Researcher: A proline at the start of a target helix sits amid the site covered by this 75-residue minibinder. The target is a cytidyltransferase-like domain-containing protein from Candidatus Uhrbacteria.

Target: MKTGLIVGKFAPLHQGHQYLIETALAEVERLVVLVYDCPEVIEVPLKVRVDWIRELYPEVEVVEGYGAPTEHGDSPEITRRNIEFVKSSLLCPITHVFSSEWYGEILARELGAENFLVDKERVRVSVSGSEIRQNPEKYKNFLNPVVLRDFLKKNNDSR

Starting binder: DYAEIFRRLGKYYAREYKKLRAEGFLAKDKEVRRAFLLWRAYENTAEYYEINGGKPPDKGQLAFLAYEFEKAKEL

Predicted starting complex, target first:
Amino acid sequence: MKTGLIVGKFAPLHQGHQYLIETALAEVERLVVLVYDCPEVIEVPLKVRVDWIRELYPEVEVVEGYGAPTEHGDSPEITRRNIEFVKSSLLCPITHVFSSEWYGEILARELGAENFLVDKERVRVSVSGSEIRQNPEKYKNFLNPVVLRDFLKKNNDSR
Amino acid sequence: DYAEIFRRLGKYYAREYKKLRAEGFLAKDKEVRRAFLLWRAYENTAEYYEINGGKPPDKGQLAFLAYEFEKAKEL
Repeated sequence: MKTGLIVGKFAPLHQGHQYLIETALAEVERLVVLVYDCPEVIEVPLKVRVDWIRELYPEVEVVEGYGAPTEHGDSPEITRRNIEFVKSSLLCPITHVFSSEWYGEILARELGAENFLVDKERVRVSVSGSEIRQNPEKYKNFLNPVVLRDFLKKNNDSR
Repeated sequence: DYAEIFRRLGKYYAREYKKLRAEGFLAKDKEVRRAFLLWRAYENTAEYYEINGGKPPDKGQLAFLAYEFEKAKEL
């Protein structure tokens, strides 16, 4: 049974994340998405980000990643902490890791899974969650309207 | 009411998706994926009309929708 894993912050969920999830759903029978909480560095509450994924993809198994590492970087120590967190968060064996990033190969190897590198250039313009948080008006049209609805409420208190 | 028209289209494909899944088709099967993508694309269209107060999607919203419908068209 093919069981996929995607890990990320989804802060916010954007068109690139949706392409990643949809590519995985086309390849596996079961998909687990682990959402990093990181409240020290992310203002959007974990439950809001998790609810976006659950609303858009009702068959995806979303794991709420409380206690997720917050350090940025690719040092061996940071990488090891992230792998340990992922392993501790999983309740089932993983056969495929889906990502558009460098860490996918390392994570897949540590889980005994196949690495599936997803070409994020298939989403017409590549944008990061950080870029969107820094300039939501500029990048608003890379957000699903379900997500955009919550961003408009947060950014428009004069409604 | 365009939002209602598109919600009805979304609902049609949601029912097709659920019917196929109940019949034992896998989520990864082409017909299931097409129904799911059309379900979501039409729901997103309706939501843009709601966001816009009943007015049509703007240029940027249309670009998002075009991407969504093209995924279904490729199946």

Modeller: That is Pro145. All structures and binding changes here are computer predictions, with no laboratory measurement behind them.

Researcher: Take the binder mutations Arg21→Trp/Glu47→Gly. Arg21, in helix 1, forms a salt bridge with target Glu59. Glu47, in helix 2, rests on target Pro145 and pairs with Arg149.

Modeller: The candidate scores far below the start. Trp21 finds no lasting contact and Gly47 hardly reaches the target. Losing both salt bridges may explain it, and glycine also tends to destabilize helices.

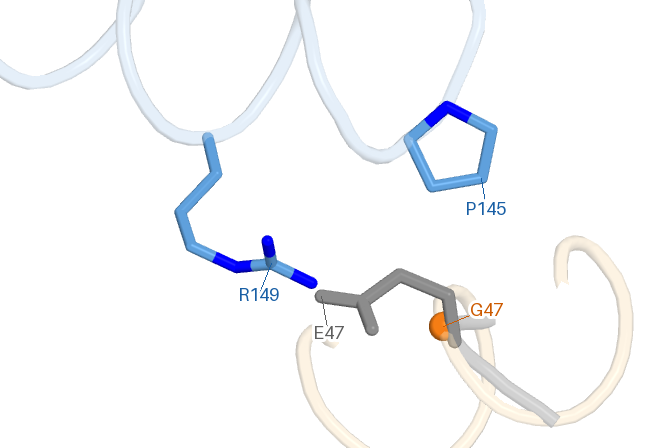
Glu47→Gly near target Pro145 and Arg149, with the old side chain gray, the new one orange and target residues blue. Here and below, any dashes link polar atoms that lie close in one sampled model; the text follows the consensus of the predictions, so the two can differ.

Researcher: What about Arg21→Tyr/Arg40→Tyr? Arg40, in helix 2, lies against target Leu56.

Modeller: That is predicted to diminish binding sharply. No reliable bound arrangement emerges, so contacts cannot explain it, though tyrosine cannot supply the charge that pairs with Glu59.

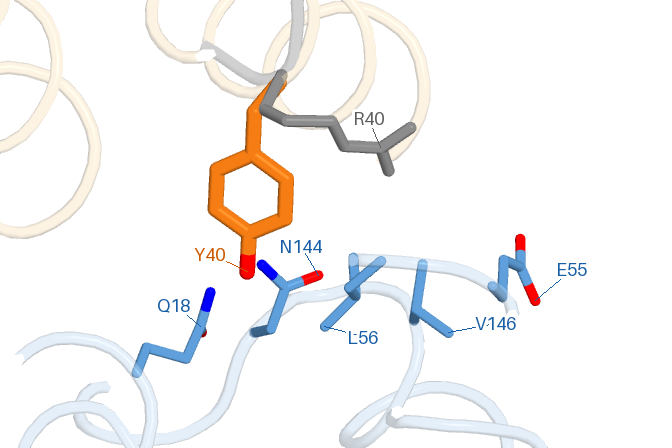
Arg40→Tyr, overlaid on the earlier pose, near target Glu55 and Leu56.

Researcher: And Arg40→Lys/Glu47→Asp/Phe64→Tyr? Phe64, in helix 3, nestles against target Gln15 and the stretch from Phe142 to Pro145.

Modeller: It is computed to be very unfavorable. Lys40 hydrogen-bonds to the Leu56 backbone, and Tyr64 keeps its packing while bonding to Gln15, Gln18 and Asn144. The shorter Asp47 loses Arg149. The new bonds may not repay the cost of stripping water from polar groups.

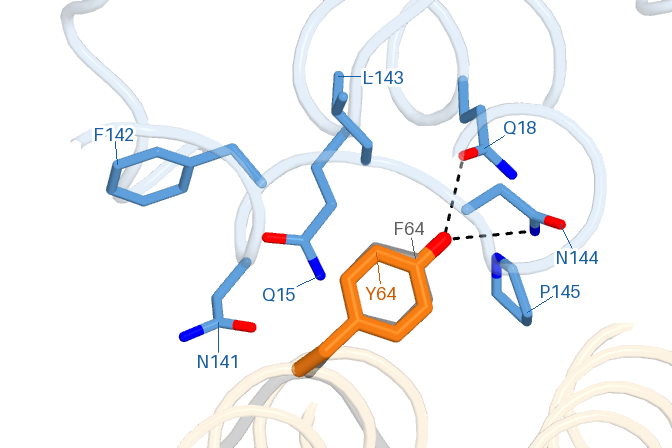
Phe64→Tyr among target Gln15, Gln18 and Asn141 through Pro145.

Researcher: How does Arg21→Tyr/Tyr67→Asp fare? Tyr67, in helix 3, touches target Gln15, Val123 and Arg124.

Modeller: Far below the start, with no dependable placement. Aspartate probably cannot replace the ring's broad surface, but the Glu59 partner disappears too.

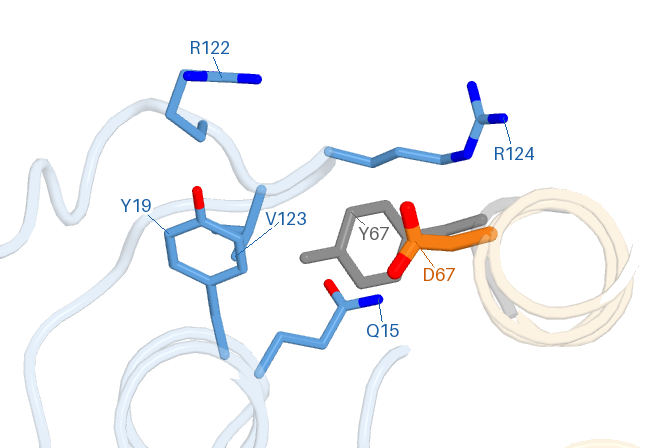
Tyr67→Asp near target Gln15, Val123 and Arg124.

Researcher: Consider Glu47→Asp/Phe64→Leu, changing two residues that touch Pro145.

Modeller: The pair is predicted to diminish binding greatly, and the pose is uncertain. Both side chains shrink, so they may no longer reach their partners.

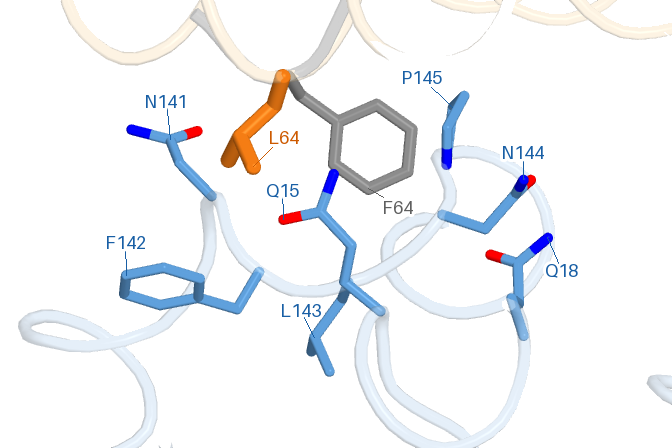
Phe64→Leu, superimposed on the earlier pose, near target Gln15, Gln18 and Asn141 through Pro145.

Researcher: Suppose it is Arg21→Lys/Phe64→Leu, altering the Glu59 partner and that same ring.

Modeller: This also scores far below the start, without a trustworthy pose. Lysine preserves the charge, which casts suspicion on Leu64, although neither mutation appears alone.

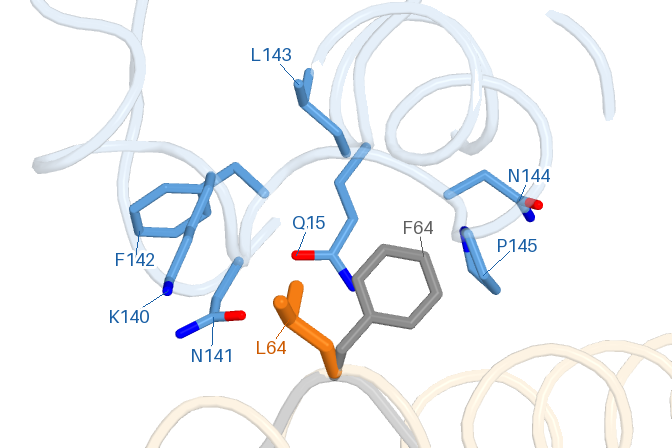
Phe64→Leu, placed on the earlier pose, near target Gln15 and Lys140 through Pro145.

Researcher: What of Phe36→Tyr/Leu37→Met in helix 2? Phe36 leans on target Tyr57, and Leu37 grazes Glu22.

Modeller: They are computed to be unfavorable. Tyr36 keeps Tyr57, adds packing on Leu56 and bonds to its backbone, while Met37 still only grazes Glu22. Elsewhere, binder Ile51 loses Pro145 and Tyr67 loses Arg124, so the local gain may shift the binder's seating.

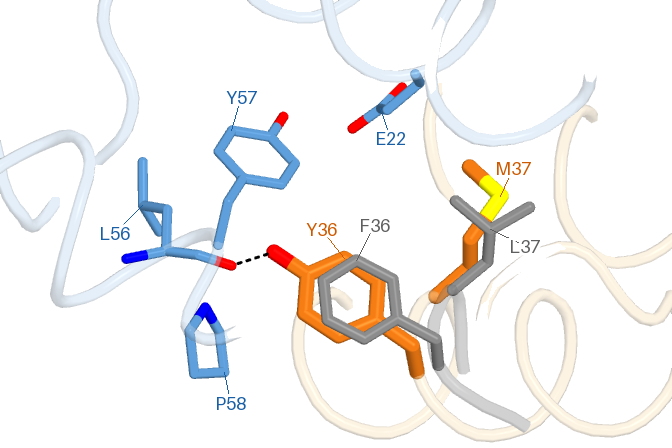
Phe36→Tyr/Leu37→Met near target Glu22, Leu56 and Tyr57.

Researcher: Next is Ala27→Phe/Glu47→Tyr. Ala27, in the loop after helix 1, brushes target Leu25 and Glu59; Glu47 has Pro145 and Arg149.

Modeller: This is predicted to boost binding and becomes the current lead. Phe27 settles on Leu25, Tyr47 rests on Pro145, and binder Arg40 gains hydrogen bonds to the Glu55 and Leu56 backbone. The Arg149 salt bridge is therefore dispensable here, perhaps because added nonpolar contact compensates.

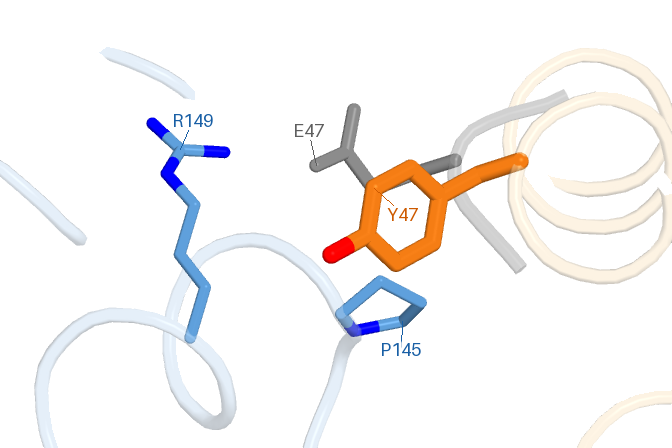
Glu47→Tyr beside target Pro145 and Arg149.

Researcher: On that lead, what does Phe27→Trp/Ala63→Met/Phe64→Met do? Phe27 has Leu25, Ala63 in helix 3 skims target Arg124, and Phe64 spans Gln15 and Phe142 through Pro145.

Modeller: It scores far below the current lead. Trp27 reaches Glu22 as well as Leu25, but Met63 has no stable partner and Met64 retains only Gln15 and Asn144. A flexible chain seems a poor substitute for the flat ring.

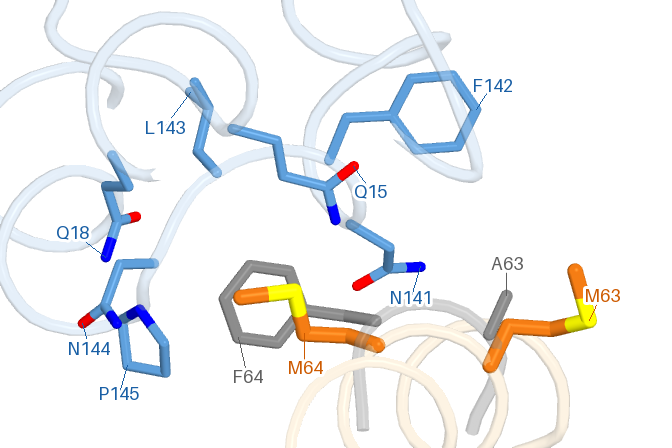
Phe64→Met/Ala63→Met near target Gln15 and Asn141 through Pro145.

Researcher: And Lys28→Arg/Tyr47→Leu/Tyr48→Phe? Lys28, in the loop, contacts target Ala26; both helix 2 tyrosines touch Pro145.

Modeller: The combination is computed to be favorable, and all three carry forward. Arg28 keeps Ala26 and forms a salt bridge with Glu29, which Lys28 has at the start but lacks in the preceding lead. Leu47 covers Pro145 and Val146, while Phe48 stays on Pro145. Nonpolar side chains plausibly suit this patch, though the credit cannot be divided.

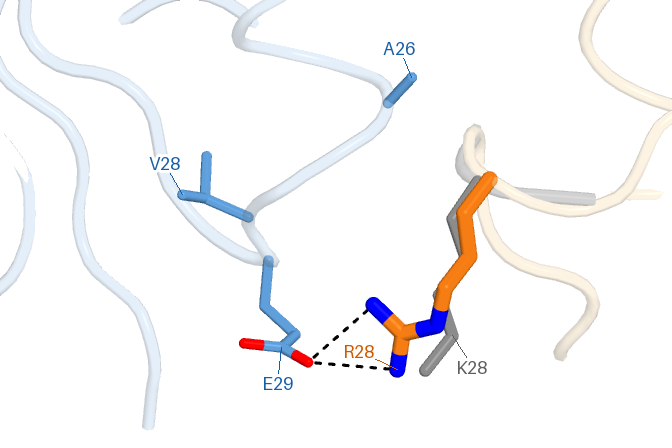
Lys28→Arg near target Ala26 and Glu29.

Researcher: What follows from Ile51→Leu/Gly60→Ser? Ile51, in helix 2, now meets target Pro145 and Leu152; Gly60, in helix 3, scarcely reaches Asn141.

Modeller: This candidate scores above the current lead and replaces it. Leu51 adds Arg149 to its packing, and Ser60 contacts Lys140 and Asn141. Binder Phe64 also gains Asn141, and Tyr67 gains Val125. These small changes in shape appear to let both helices fit more closely.

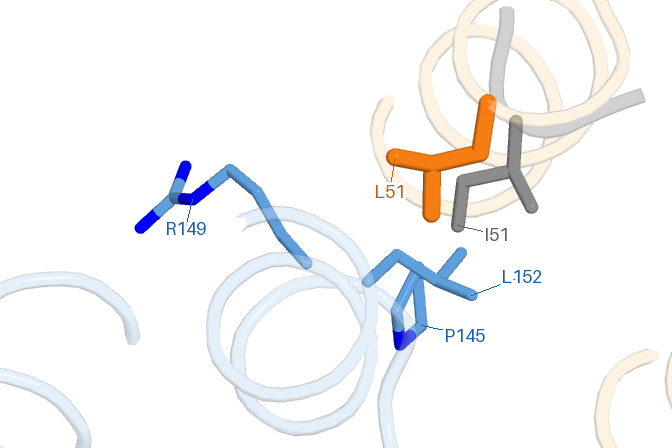
Ile51→Leu against target Pro145, Arg149 and Leu152.

Researcher: Take Arg21→Met/Glu68→Asp. Arg21 still pairs with Glu59. Glu68, in helix 3, hydrogen-bonds to target Gln15 but sits near the like-charged Glu22.

Modeller: That is predicted to diminish binding. Met21 touches Glu59 without a complementary charge, Asp68 makes no consistent contact, and binder Tyr17 loses its hydrogen bond to Glu59. Those polar losses probably outweigh any relief from repulsion.

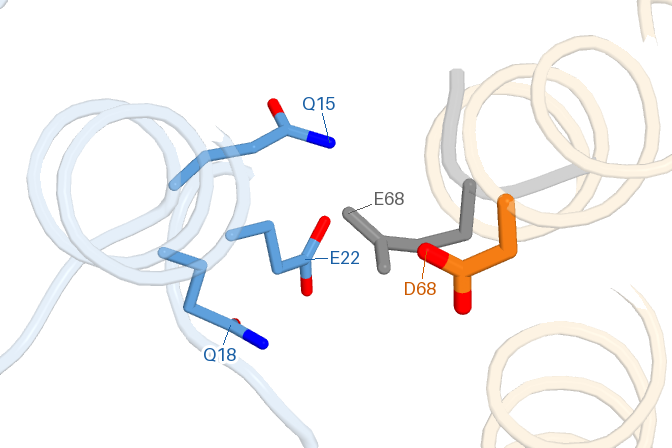
Glu68→Asp near target Gln15, Gln18 and Glu22.

Researcher: What about Leu47→Tyr/Leu51→Met? Between them, these leucines cover Pro145, Val146, Arg149 and Leu152.

Modeller: The result falls below the current lead. Tyr47 keeps Pro145 but misses Val146, and Met51 has no lasting hold. Tyrosine is part of an earlier gain, so it may be serviceable there, with the leucine pair simply fitting better.

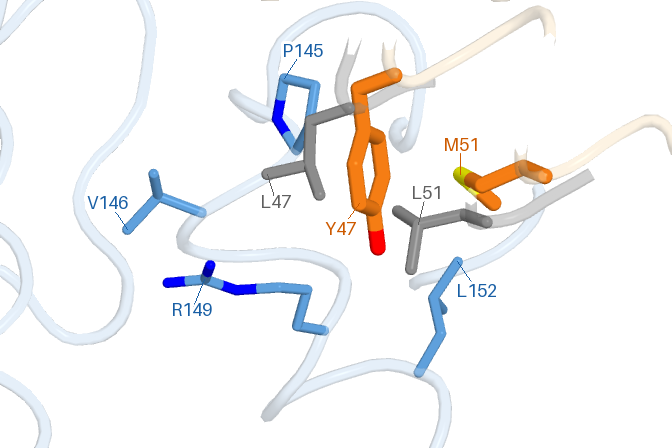
Leu47→Tyr/Leu51→Met near target Pro145, Val146, Arg149 and Leu152.

Researcher: And Arg21→Asn/Arg40→Leu/Phe48→Pro? These residues engage, respectively, Glu59, the Glu55 backbone with Leu56, and Pro145.

Modeller: The set is computed to be strongly unfavorable, leaving no credible pose. Both arginines are gone, and proline may well disrupt helix 2, since it lacks the backbone hydrogen a helix uses.

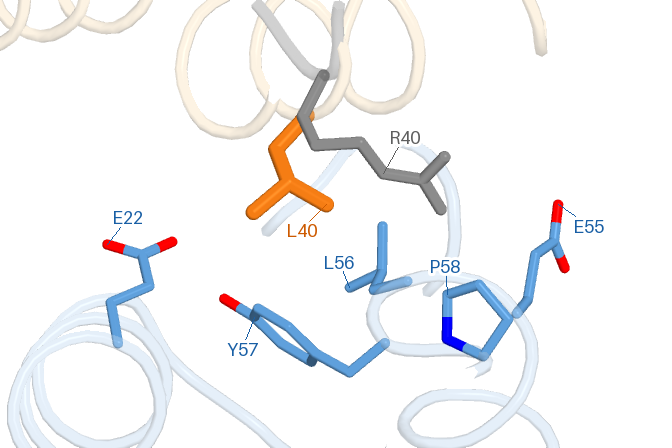
Arg40→Leu, overlaid on the earlier pose, near target Glu55, Leu56 and Tyr57.

Researcher: How about Leu26→Arg/Phe48→Tyr/Phe64→Gln? Leu26, in the loop, has no regular partner. Phe48 touches Pro145, and Phe64 spans Gln15 and Asn141 through Pro145.

Modeller: It scores far below the current lead. Arg26 gains a salt bridge with target Glu29 and Tyr48 keeps Pro145, but Gln64 is left with just a hydrogen bond to Gln15. Losing the ring's packing is the likeliest cause.

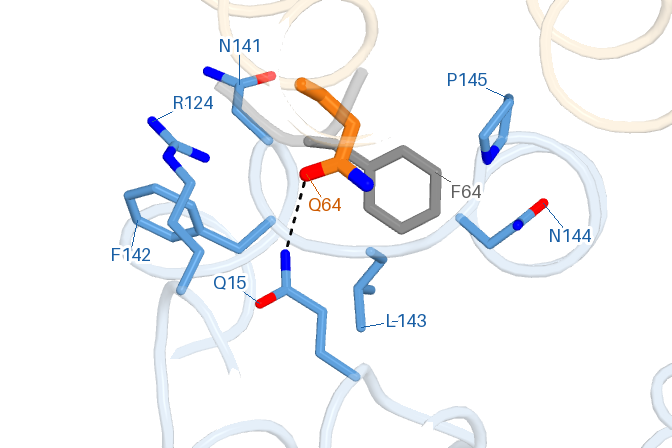
Phe64→Gln near target Gln15 and Asn141 through Pro145.

Researcher: Consider Leu51→Glu/Tyr67→Met/Glu68→Lys. Leu51 covers Pro145, Arg149 and Leu152, Tyr67 lies on Gln15 and Val125, and Glu68 bonds to Gln15 near Glu22.

Modeller: These are predicted to diminish binding severely, and the placement is unreliable. Lysine could in principle complement Glu22, but putting a charge on the nonpolar patch and removing a ring may cost more.

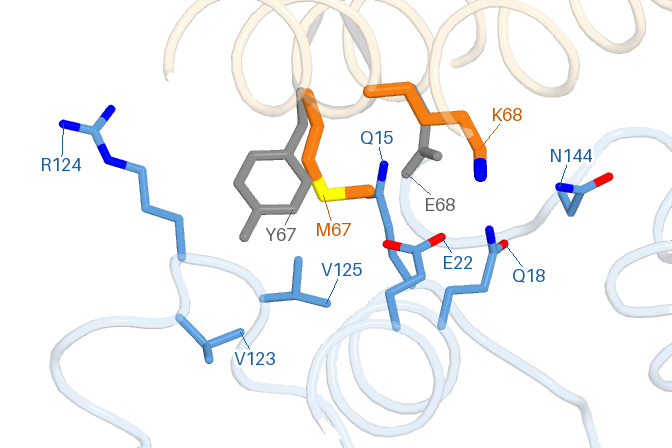
Tyr67→Met/Glu68→Lys, superimposed on the earlier pose, near target Gln15, Glu22 and Val125.

Researcher: Which design comes out best?

Modeller: The one carrying Ala27→Phe/Lys28→Arg/Glu47→Leu/Tyr48→Phe/Ile51→Leu/Gly60→Ser. It scores far above the start, with a confidently predicted interface.

Final binder: DYAEIFRRLGKYYAREYKKLRAEGFLFRDKEVRRAFLLWRAYENTALFYELNGGKPPDKSQLAFLAYEFEKAKEL

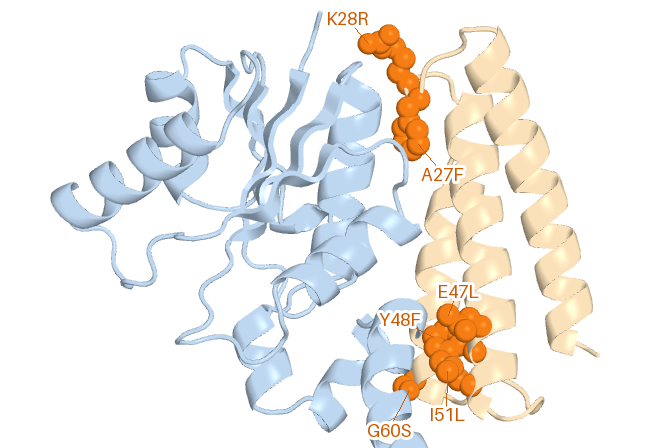
The whole final complex, with the target pale blue, the binder pale orange and side chains that differ from the start as orange spheres.

Researcher: So what does this target want from a binder?

Modeller: The predictions favor nonpolar cover around target Pro145, Val146 and Leu152, supplied by binder Leu47, Phe48 and Leu51. They favor phenylalanine at 64, between target Gln15 and Asn141 through Pro145, with Tyr67 and the small Ser60 nearby. In the binder's loop, Phe27 suits target Leu25 and Ala26.

The favored polar contacts join binder Arg21 and Tyr17 to Glu59, Arg28 to Glu29, Arg40 to the Glu55 backbone, Glu68 to Gln15, and Lys71 to Glu22.

Every candidate replacing Arg21, Arg40, Phe64 or Tyr67 scores far or plainly below its lead, although always with other mutations present. The predictions also argue against glycine or proline in helix 2, and against giving up broad packing for an extra hydrogen bond or salt bridge.